Mutational analysis of an antibody Fv designed against an Rrf2 family regulator

The target is an Rrf2 family transcriptional regulator from Alphaproteobacteria.

Target sequence (residues unprefixed): MQLTAFTDYSLRALIYLAVSDGRQVSSREIAESYGISVHHVAKVCKWLVNEGYATATRGKGGGLRLAIAPEKIKIGEVVRRAERGTGLVECMRGRDGSCAIESACGLIAVLNDAHRAFFETLDRYSLADATANKRGIAKLLRQPELES

Starting Fv (heavy chain H: and light chain L:, each numbered sequentially): VH: DVQLQESGPSLVKPSQTLSLTCSVTGDSIAIGLWSWIRKFPGNRLEYMGFVFDAGDTFYNPSLKSRISITRDTSKNQYYLDLNSVTTEDTATYYCANLDEGYWGQGTLVTVSA VL: DIVLTQSPATLSVTPGNSVSLSCRASQSVDNELHWYQQKSHESPRLLIKYATERESGIPSRFSGSGSGTDFTLSINSVETEDFGMYFCQQDEDEPYTFGGGTKLEIK

This is the structural model for those sequences.
Amino acid sequence: MQLTAFTDYSLRALIYLAVSDGRQVSSREIAESYGISVHHVAKVCKWLVNEGYATATRGKGGGLRLAIAPEKIKIGEVVRRAERGTGLVECMRGRDGSCAIESACGLIAVLNDAHRAFFETLDRYSLADATANKRGIAKLLRQPELES
Amino acid sequence: DVQLQESGPSLVKPSQTLSLTCSVTGDSIAIGLWSWIRKFPGNRLEYMGFVFDAGDTFYNPSLKSRISITRDTSKNQYYLDLNSVTTEDTATYYCANLDEGYWGQGTLVTVSA
Amino acid sequence: DIVLTQSPATLSVTPGNSVSLSCRASQSVDNELHWYQQKSHESPRLLIKYATERESGIPSRFSGSGSGTDFTLSINSVETEDFGMYFCQQDEDEPYTFGGGTKLEIK
């Protein structure tokens, strides 16, 4: 089971915003901190705004910040939304799907159990849980110093 | 319900600057990749560049000395300036956000004396 | 620059038949390959993103496959509204590039 690069970058961008503690950040800053493509991060940031996880500011200093408190952002929901329309979501939904392995009914049940456990685990955690060590994460990302 | 609309001159003389405006409704240009793309006679598409958050830009290296892409978030518009045009710059120019699948209708710009 | 080579240049088909359009990249673009349709006097329309993901509102007769360097757009049971130009586009590496296109026309 493998998450798409889009989902990975979405989670990374959310982590960055959470540890930035309300400071406005740009897609370029996020991309440079992770050493990844600015283009891919900008796509993800647009998606985060579209989904209501972040807000974009106009004018001087433009950028984005979290729109929802980190403790209200569930990791499982982010992954479900980011993976919507991929095989991770469609294939495991049961007999109505167009999954090529659907006719192997015993295997489908096993895979559905694993899929359920995966999301049940993710649903127990929030973005706040993933960023509990803000200072440690910010240091690894080489962010500007957080307010003391 | 998102619309992109190109506007500007349809005829430009060689050595002048080609200037176009993209007006965007239904979405904000403050975030995302807002691009200019052109289609030459013969159906060849060229990605010219984009502007994104904080006003940062990327330009196709083939155009880097001649191209400028800017934006005005208060008007929700972004702009293309292409300097020192030649007849080889004759093309249909599109504004676009490829990630969202948004395209303008395109505007033909002819460069001739 | 990453060169995208589309084949065939022109594909003639009778409505109701199925077709496959090819796009080959000069180096790996992973899954950063997208398919567009452009009809006469219209803007391009996004069909498939990330090689395999059908865009919202695109009929299920369109599907994409492939990764790395070899990609295919398939149209099952072509309808008369499907005739036009088809382009692949990569955004794995800058500058972003488009293929030369495949013209799908009525036989």
């Amino acid at each position: 089971m493998q998450l798409t690069a889009f989902t990975d970058y979405s989670l990374r961008a959310l982590i960055y915003l959470a540890v930035s503690d309300g400071r406005q950040v740009s897609s370029r800053e996020i991309a440079e901190s992770y050493g990844i493509s600015v283009h891919h991060v900008a796509k993800v940031c647009k998606w985060l705004v579209n989904e209501g996880y972040a807000t974009a500011t106009r004018g001087k200093g433009g950028g984005l910040r979290l729109a929802i408190a980190p403790e209200k952002i569930k990791i499982g929901e982010v992954v479900r939304r980011a993976e919507r329309g991929t095989g991770l979501v469609e294939c495991m939904r049961g007999r109505d799907g167009s999954c090529a392995i659907e006719s192997a009914c015993g295997l489908i049940a096993v895979l559905n159990d694993a899929h359920r456990a995966f999301f049940e685990t993710l649903d127990r955690y929030s973005l706040a849980d993933a960023t509990a060590n803000k200072r440690g994460i910010a240091k690894l990302l080489r962010q500007p110093e957080l307010e003391s | 319900d998102v619309q992109l609309q190109e506007s500007g001159p349809s005829l430009v003389k060689p050595s002048q600057t080609l200037s176009l405006t993209c007006s965007v409704t239904g979405d904000s240009i403050a975030i995302g990749l807002w691009s200019w793309i052109r289609k030459f006679p013969g159906n060849r598409l060229e990605y010219m560049g984009f502007v994104f958050d904080a006003g940062d830009t990327f330009y196709n290296p083939s155009l880097k000395s001649r191209i400028s892409i800017t934006r005005d978030t208060s008007k929700n518009q972004y702009y293309l300036d292409l300097n020192s045009v030649t007849t080889e710059d004759t093309a249909t120019y599109y504004c676009a956000n490829l990630d969202e699948g948004y395209w303008g209708q395109g505007t033909l710009v002819t460069v001739s004396a | 620059d990453i060169v995208l080579t589309q084949s065939p240049a022109t594909l003639s088909v009778t409505p109701g038949n199925s077709v496959s359009l090819s796009c080959r990249a000069s180096q790996s673009v992973d899954n950063e390959l997208h398919w567009y349709q452009q009809k006469s006097h219209e803007s391009p329309r996004l069909l498939i993103k990330y090689a395999t993901e059908r865009e919202s509102g695109i009929p299920s007769r369109f599907s994409g496959s492939g990764s790395g360097t070899d990609f295919t757009l398939s149209i099952n049971s072509v309808e008369t509204e499907d005739f036009g130009m088809y382009f692949c586009q990569q955004d794995e590496d800058e500058p972003y590039t488009f293929g030369g296109g495949t013209k799908l026309e009525i036989k």

None of these binders has been made or assayed, and all structures and binding effects are computed predictions.

The first variant, H:Gly32→Ala + H:Ala54→Gly, is predicted to be deleterious relative to the starting design. In CDR-H1, the added methyl group turns a glancing contact with Lys46 into packing, while H:Glu100 stops packing against that lysine. In CDR-H2, position 54 grazes Gly61 and Gly62 instead of Ser26 and Gly62. These small shifts do not clearly explain the result. The starting design remains the reference, the best design so far and the basis for further mutation.

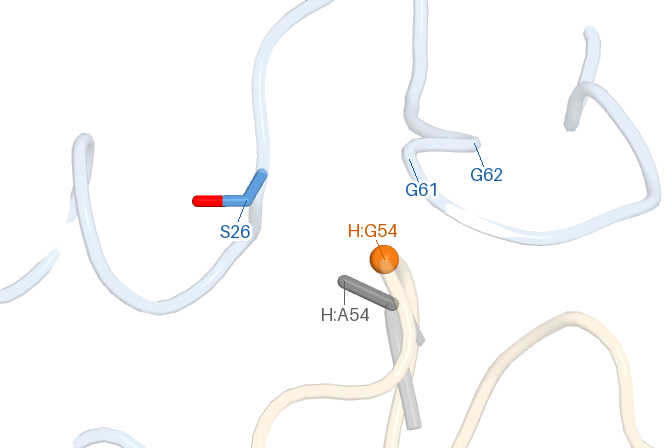
H:Ala54→Gly is shown near Ser26, Gly61 and Gly62, with the old side chain gray, the new one orange and target residues blue. These views use one predicted model apiece and draw its polar contacts as dashes; only those that persist from model to model count as bonds in the text.

H:Leu33→Gln + H:Asp99→Glu + L:Asp91→Lys + L:Tyr96→Ser comes out behind in the prediction. H:Gln33 in CDR-H1 keeps the contact with Ala42 and adds hydrogen bonding to His39. However, H:Asp99 in CDR-H3 and L:Asp91 in CDR-L3 form salt bridges with Lys43, and neither replacement does. The longer glutamate bonds to His39 instead, and the lysine brings a like charge. Nearby, L:Ser96 loses the tyrosine's hold on His39. Lost charge pairing may outweigh the new bonds, and the reference is unchanged.

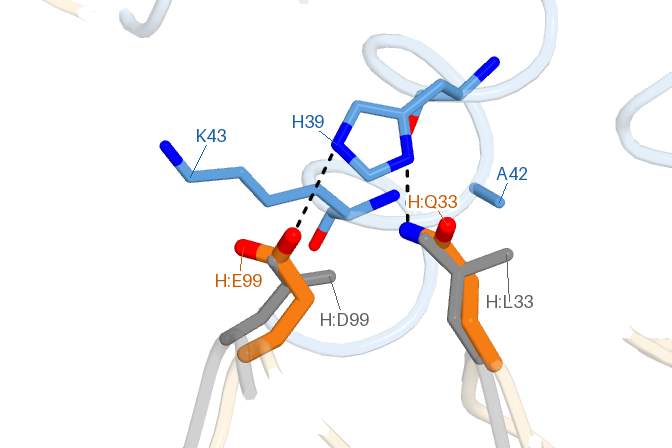
H:Leu33→Gln and H:Asp99→Glu are shown with His39, Ala42 and Lys43.

The CDR-H2 pair H:Phe52→Tyr + H:Phe58→Thr is predicted to be beneficial. Tyrosine preserves the aromatic packing against Ser27 and Val38, and the threonine brushes Val38, where H:Phe58 has no lasting target contact. H:Phe50 also comes to rest against His39. A smaller residue at 58 may let the neighboring rings settle, although the two mutations are not tested apart. Both enter the new reference.

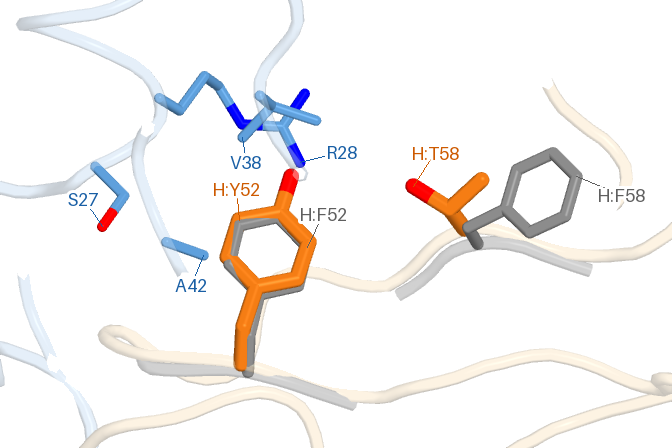
H:Phe52→Tyr and H:Phe58→Thr are shown with Ser27, Arg28, Val38 and Ala42.

In CDR-H1, H:Ala30→Ile + H:Ile31→Val is predicted to be roughly neutral. The larger residue at 30 reaches Ala56 as well as Arg58. The smaller one at 31 keeps Lys46 and Val49 but exchanges Cys45 and Ala56 for Leu64. Arg28 gains hydrogen bonds with H:Tyr52 and the H:Thr57 backbone, while framework residue H:Thr73 loses its bond to the Gly59 backbone. Gains and losses appear to cancel, and the reference stays as it is.

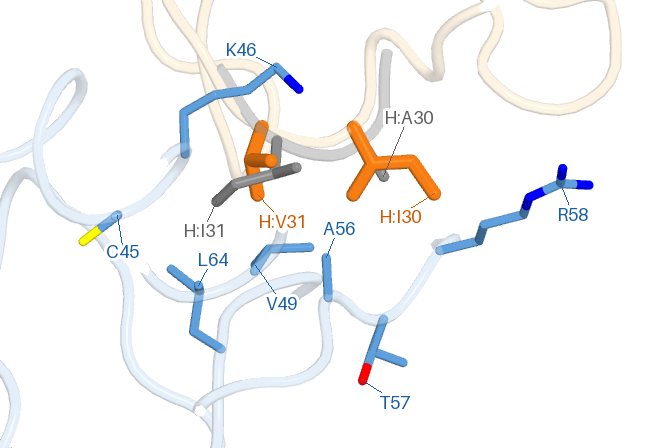
H:Ala30→Ile and H:Ile31→Val are shown with Cys45, Lys46, Val49, Ala56, Arg58 and Leu64.

With H:Leu33→Ile + H:Tyr52→Lys + H:Asp56→Leu + L:Tyr50→Thr, the design falls far behind in the prediction. No reliable binding geometry emerges, so only the old contacts can be interpreted. In the reference, H:Leu33 lies against His39, Ala42 and Lys43, H:Tyr52 covers Ser27 and Val38, and H:Asp56 pairs with Arg28, while L:Tyr50 in CDR-L2 has no stable partner. Removing an acid from CDR-H2 and replacing a ring with lysine plausibly disfavors the approach to Arg28. The variant is discarded.

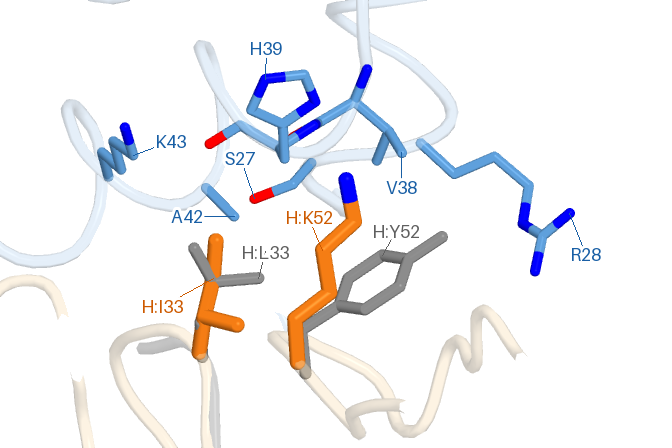
H:Leu33→Ile and H:Tyr52→Lys are overlaid on the reference pose beside Ser27, Arg28, Val38, His39, Ala42 and Lys43.

H:Gly32→Tyr + H:Ala54→Leu + H:Thr57→Gln + L:Glu92→Gln is predicted to be strongly deleterious and is not retained. The Fv cannot be placed with confidence, although the original residues make little contact. H:Gly32 skims Lys46, H:Ala54 skims Ser26, Lys60 and Gly62, L:Glu92 in CDR-L3 skims His39 and His40, and H:Thr57 in CDR-H2 has no persistent contact. Positions 32 and 54 may lack room for bulky side chains.

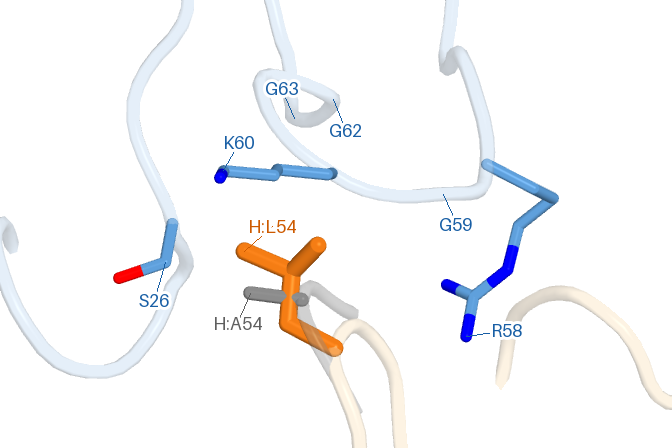
H:Ala54→Leu is shown with Ser26, Arg58, Gly59, Lys60, Gly62 and Gly63.

The prediction puts H:Asp53→Tyr + L:Asp91→Trp far behind the reference, which is kept. H:Asp53 in CDR-H2 hydrogen-bonds to the side chain and backbone of Ser27, and L:Asp91 pairs with Lys43 while its backbone bonds to His39. The variant's placement is uncertain, but large neutral rings probably fit these polar sites less well than short carboxylates.

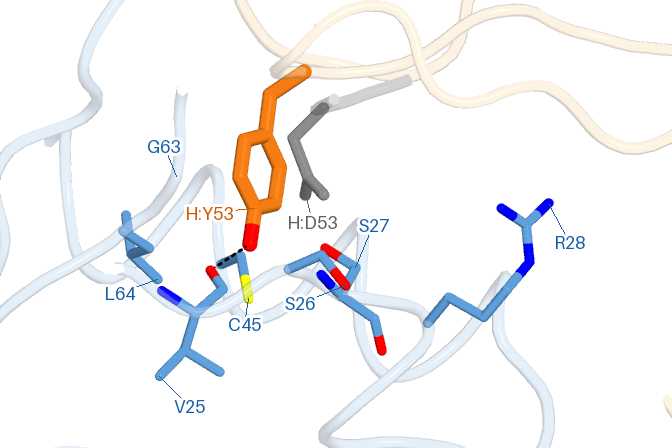
H:Asp53→Tyr is shown with Val25 to Arg28, Cys45, Gly63 and Leu64.

For H:Asp27→Ala + H:Tyr52→Asp, the predicted effect is strongly deleterious. Alanine cannot maintain the salt bridge from CDR-H1 to Lys46, and aspartate lacks the ring that covers Ser27 and Val38. No dependable complex is obtained, and either loss could be responsible. Neither mutation is carried forward.

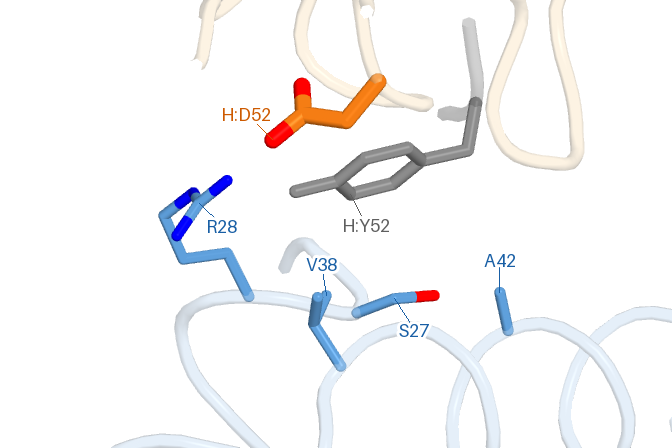
H:Tyr52→Asp is shown with Ser27, Arg28, Val38 and Ala42.

The variant H:Asp53→Gln + H:Thr57→Asp + H:Asp99→Ile + L:Glu32→Gly comes out far behind in the prediction and is set aside. Its binding mode is unresolved. It removes the salt bridges to Lys43 from H:Asp99 and from L:Glu32 in CDR-L1, and alters the hydrogen-bonding partner of Ser27. An acid at 57, on the Arg28 side of the interface, presumably cannot replace the charge lost around Lys43.

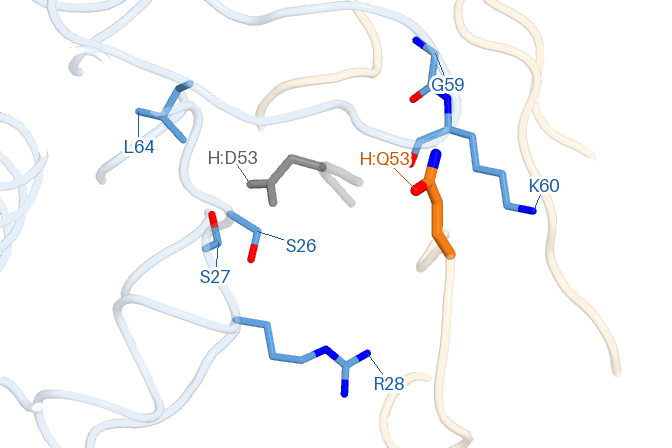
H:Asp53→Gln is overlaid on the reference pose beside Ser26, Ser27, Arg28, Gly59, Lys60 and Leu64.

H:Leu33→Trp + H:Asp56→Arg + L:Glu53→Asp + L:Glu94→Arg is predicted to be highly deleterious, leaving the reference in place. No trustworthy geometry is available for the variant. Charge reversal at H:Asp56 would turn attraction to Arg28 into repulsion, and tryptophan may crowd the helix bearing His39, Ala42 and Lys43. In the light chain, L:Glu94 in CDR-L3 originally lies against His39, whereas L:Glu53 in CDR-L2 only grazes Gly85.

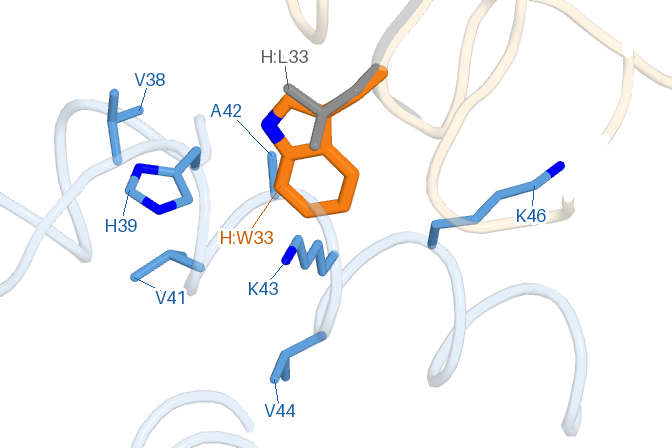
H:Leu33→Trp is overlaid on the reference pose beside Val38, His39, Ala42, Lys43 and Lys46.

The combination H:Ala30→Ile + H:Ile31→Val + H:Thr57→Ala + L:Tyr96→Leu comes out ahead in the prediction and becomes the reference. H:Ile30 again adds Ala56 to its Arg58 contact, H:Val31 keeps Lys46 and Val49, and L:Leu96 maintains the tyrosine's packing against His39. The H:Ala57 backbone and H:Tyr52 hydrogen-bond to Arg28, and H:Thr73 releases Gly59, much as with the CDR-H1 pair alone. In addition, H:Phe50 now contacts Val38 and L:Tyr50 hydrogen-bonds to Lys43. Since that pair is about neutral by itself, the gain probably requires H:Ala57, L:Leu96 or both, perhaps acting together with it.

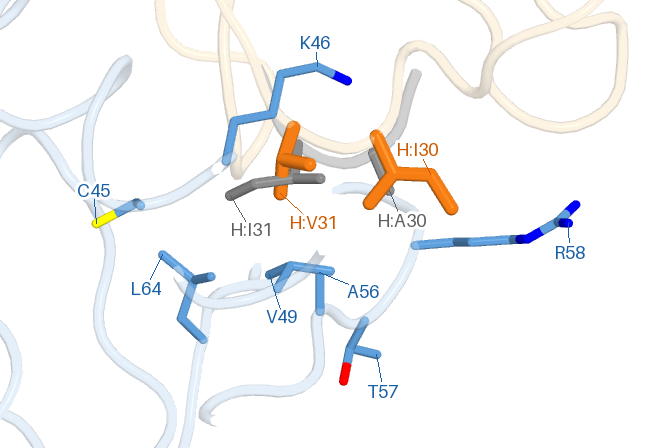
H:Ala30→Ile and H:Ile31→Val are shown in this variant with Cys45, Lys46, Val49, Ala56, Arg58 and Leu64.

Against this reference, H:Leu33→Ile + H:Asp53→Tyr is predicted to be strongly deleterious and is dropped. Isoleucine retains His39 and Ala42, and tyrosine keeps the bonding to Ser27 while extending to Cys45, Gly63 and Leu64. Elsewhere, H:Thr58 bonds to Arg28 and H:Glu100 pairs with Lys46, but H:Ile30 leaves Ala56 and L:Glu94 loses a hydrogen bond to His39. These contacts do not explain so large a decline, and they show that a broader footprint need not improve predicted binding.

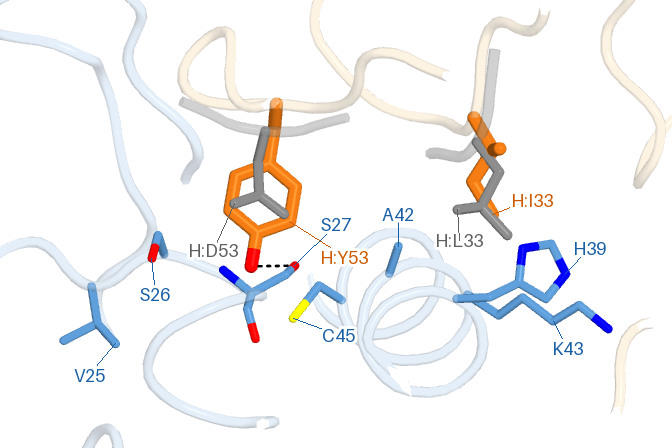
H:Leu33→Ile and H:Asp53→Tyr are shown with Ser26, Ser27, His39, Ala42, Lys43 and Cys45.

H:Val31→Leu + H:Gly32→Ser + H:Leu33→Thr + H:Asp99→Gly ends far behind in the prediction. H:Leu31 reaches Ala56 as H:Ile30 loses it, and H:Ser32 sits more firmly against Lys46. The shorter H:Thr33 keeps His39 but gives up Ala42, and glycine at 99 abolishes both the packing and the salt bridge with Lys43. Rearranged hydrogen bonds from CDR-L3 to Ser37, His39 and His40 apparently fail to compensate, and the reference stands.

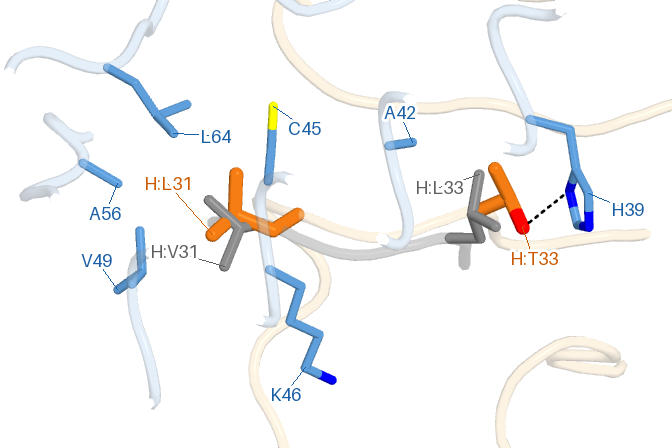
H:Val31→Leu and H:Leu33→Thr are shown with His39, Ala42, Lys46, Val49 and Ala56.

The pair H:Ala54→Trp + L:Glu92→Lys is predicted to be deleterious and is not adopted. Whereas alanine skims Ser26 and the Gly59 to Gly62 loop, tryptophan lies against Ser26, Arg28 and Val38. It may displace its neighbors, since H:Phe50 loses Val38 and H:Tyr52 loses its Ser27 packing and its bond to Arg28. L:Lys92 retains only a faint contact with His40. New contacts of H:Val31 with Leu64, H:Glu100 with Asn50 and L:Glu32 with His40 do not appear to offset these losses.

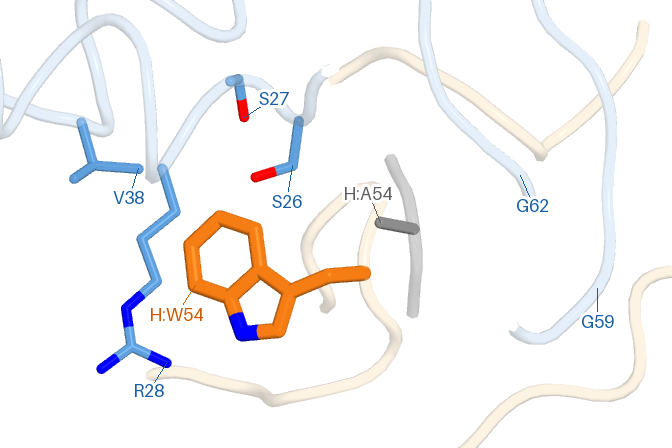
H:Ala54→Trp is shown with Ser26, Ser27, Arg28, Val38, Gly59 and Gly62.

The best design overall carries H:Ala30→Ile + H:Ile31→Val + H:Phe52→Tyr + H:Thr57→Ala + H:Phe58→Thr + L:Tyr96→Leu. It comes out far ahead of the starting Fv in the prediction, with a confidently modelled interface.

Final sequence: VH: DVQLQESGPSLVKPSQTLSLTCSVTGDSIIVGLWSWIRKFPGNRLEYMGFVYDAGDATYNPSLKSRISITRDTSKNQYYLDLNSVTTEDTATYYCANLDEGYWGQGTLVTVSA VL: DIVLTQSPATLSVTPGNSVSLSCRASQSVDNELHWYQQKSHESPRLLIKYATERESGIPSRFSGSGSGTDFTLSINSVETEDFGMYFCQQDEDEPLTFGGGTKLEIK

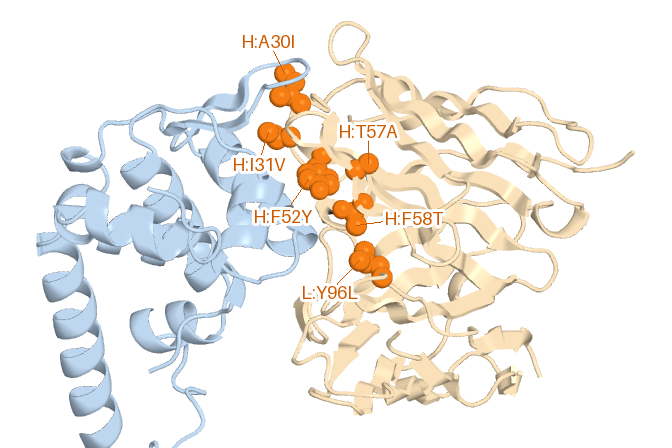
The whole final complex is shown with the target pale blue, the binder pale orange and side chains that differ from the start as orange spheres.

The predictions favor a binder that meets this target's basic residues with acids: H:Asp27 at Lys46, H:Asp56 at Arg28, and H:Asp99, L:Glu32 and L:Asp91 around Lys43. H:Asp53 and L:Glu94 add hydrogen bonds to Ser27 and His39, respectively. The favored packing comes from the aromatic H:Phe50 and H:Tyr52 around Val38, from H:Leu33 and L:Leu96 at His39, and from aliphatic residues at heavy-chain positions 30 and 31 near Val49 and Ala56. Small side chains are preferred at heavy-chain positions 32, 54, 57 and 58.

Because every variant combines mutations, these preferences are inferences. On that basis, the predictions argue against removing or reversing the salt-bridging acids, replacing H:Leu33 or H:Asp53, putting a charged residue in place of H:Tyr52, or adding bulk at H:Gly32 and H:Ala54.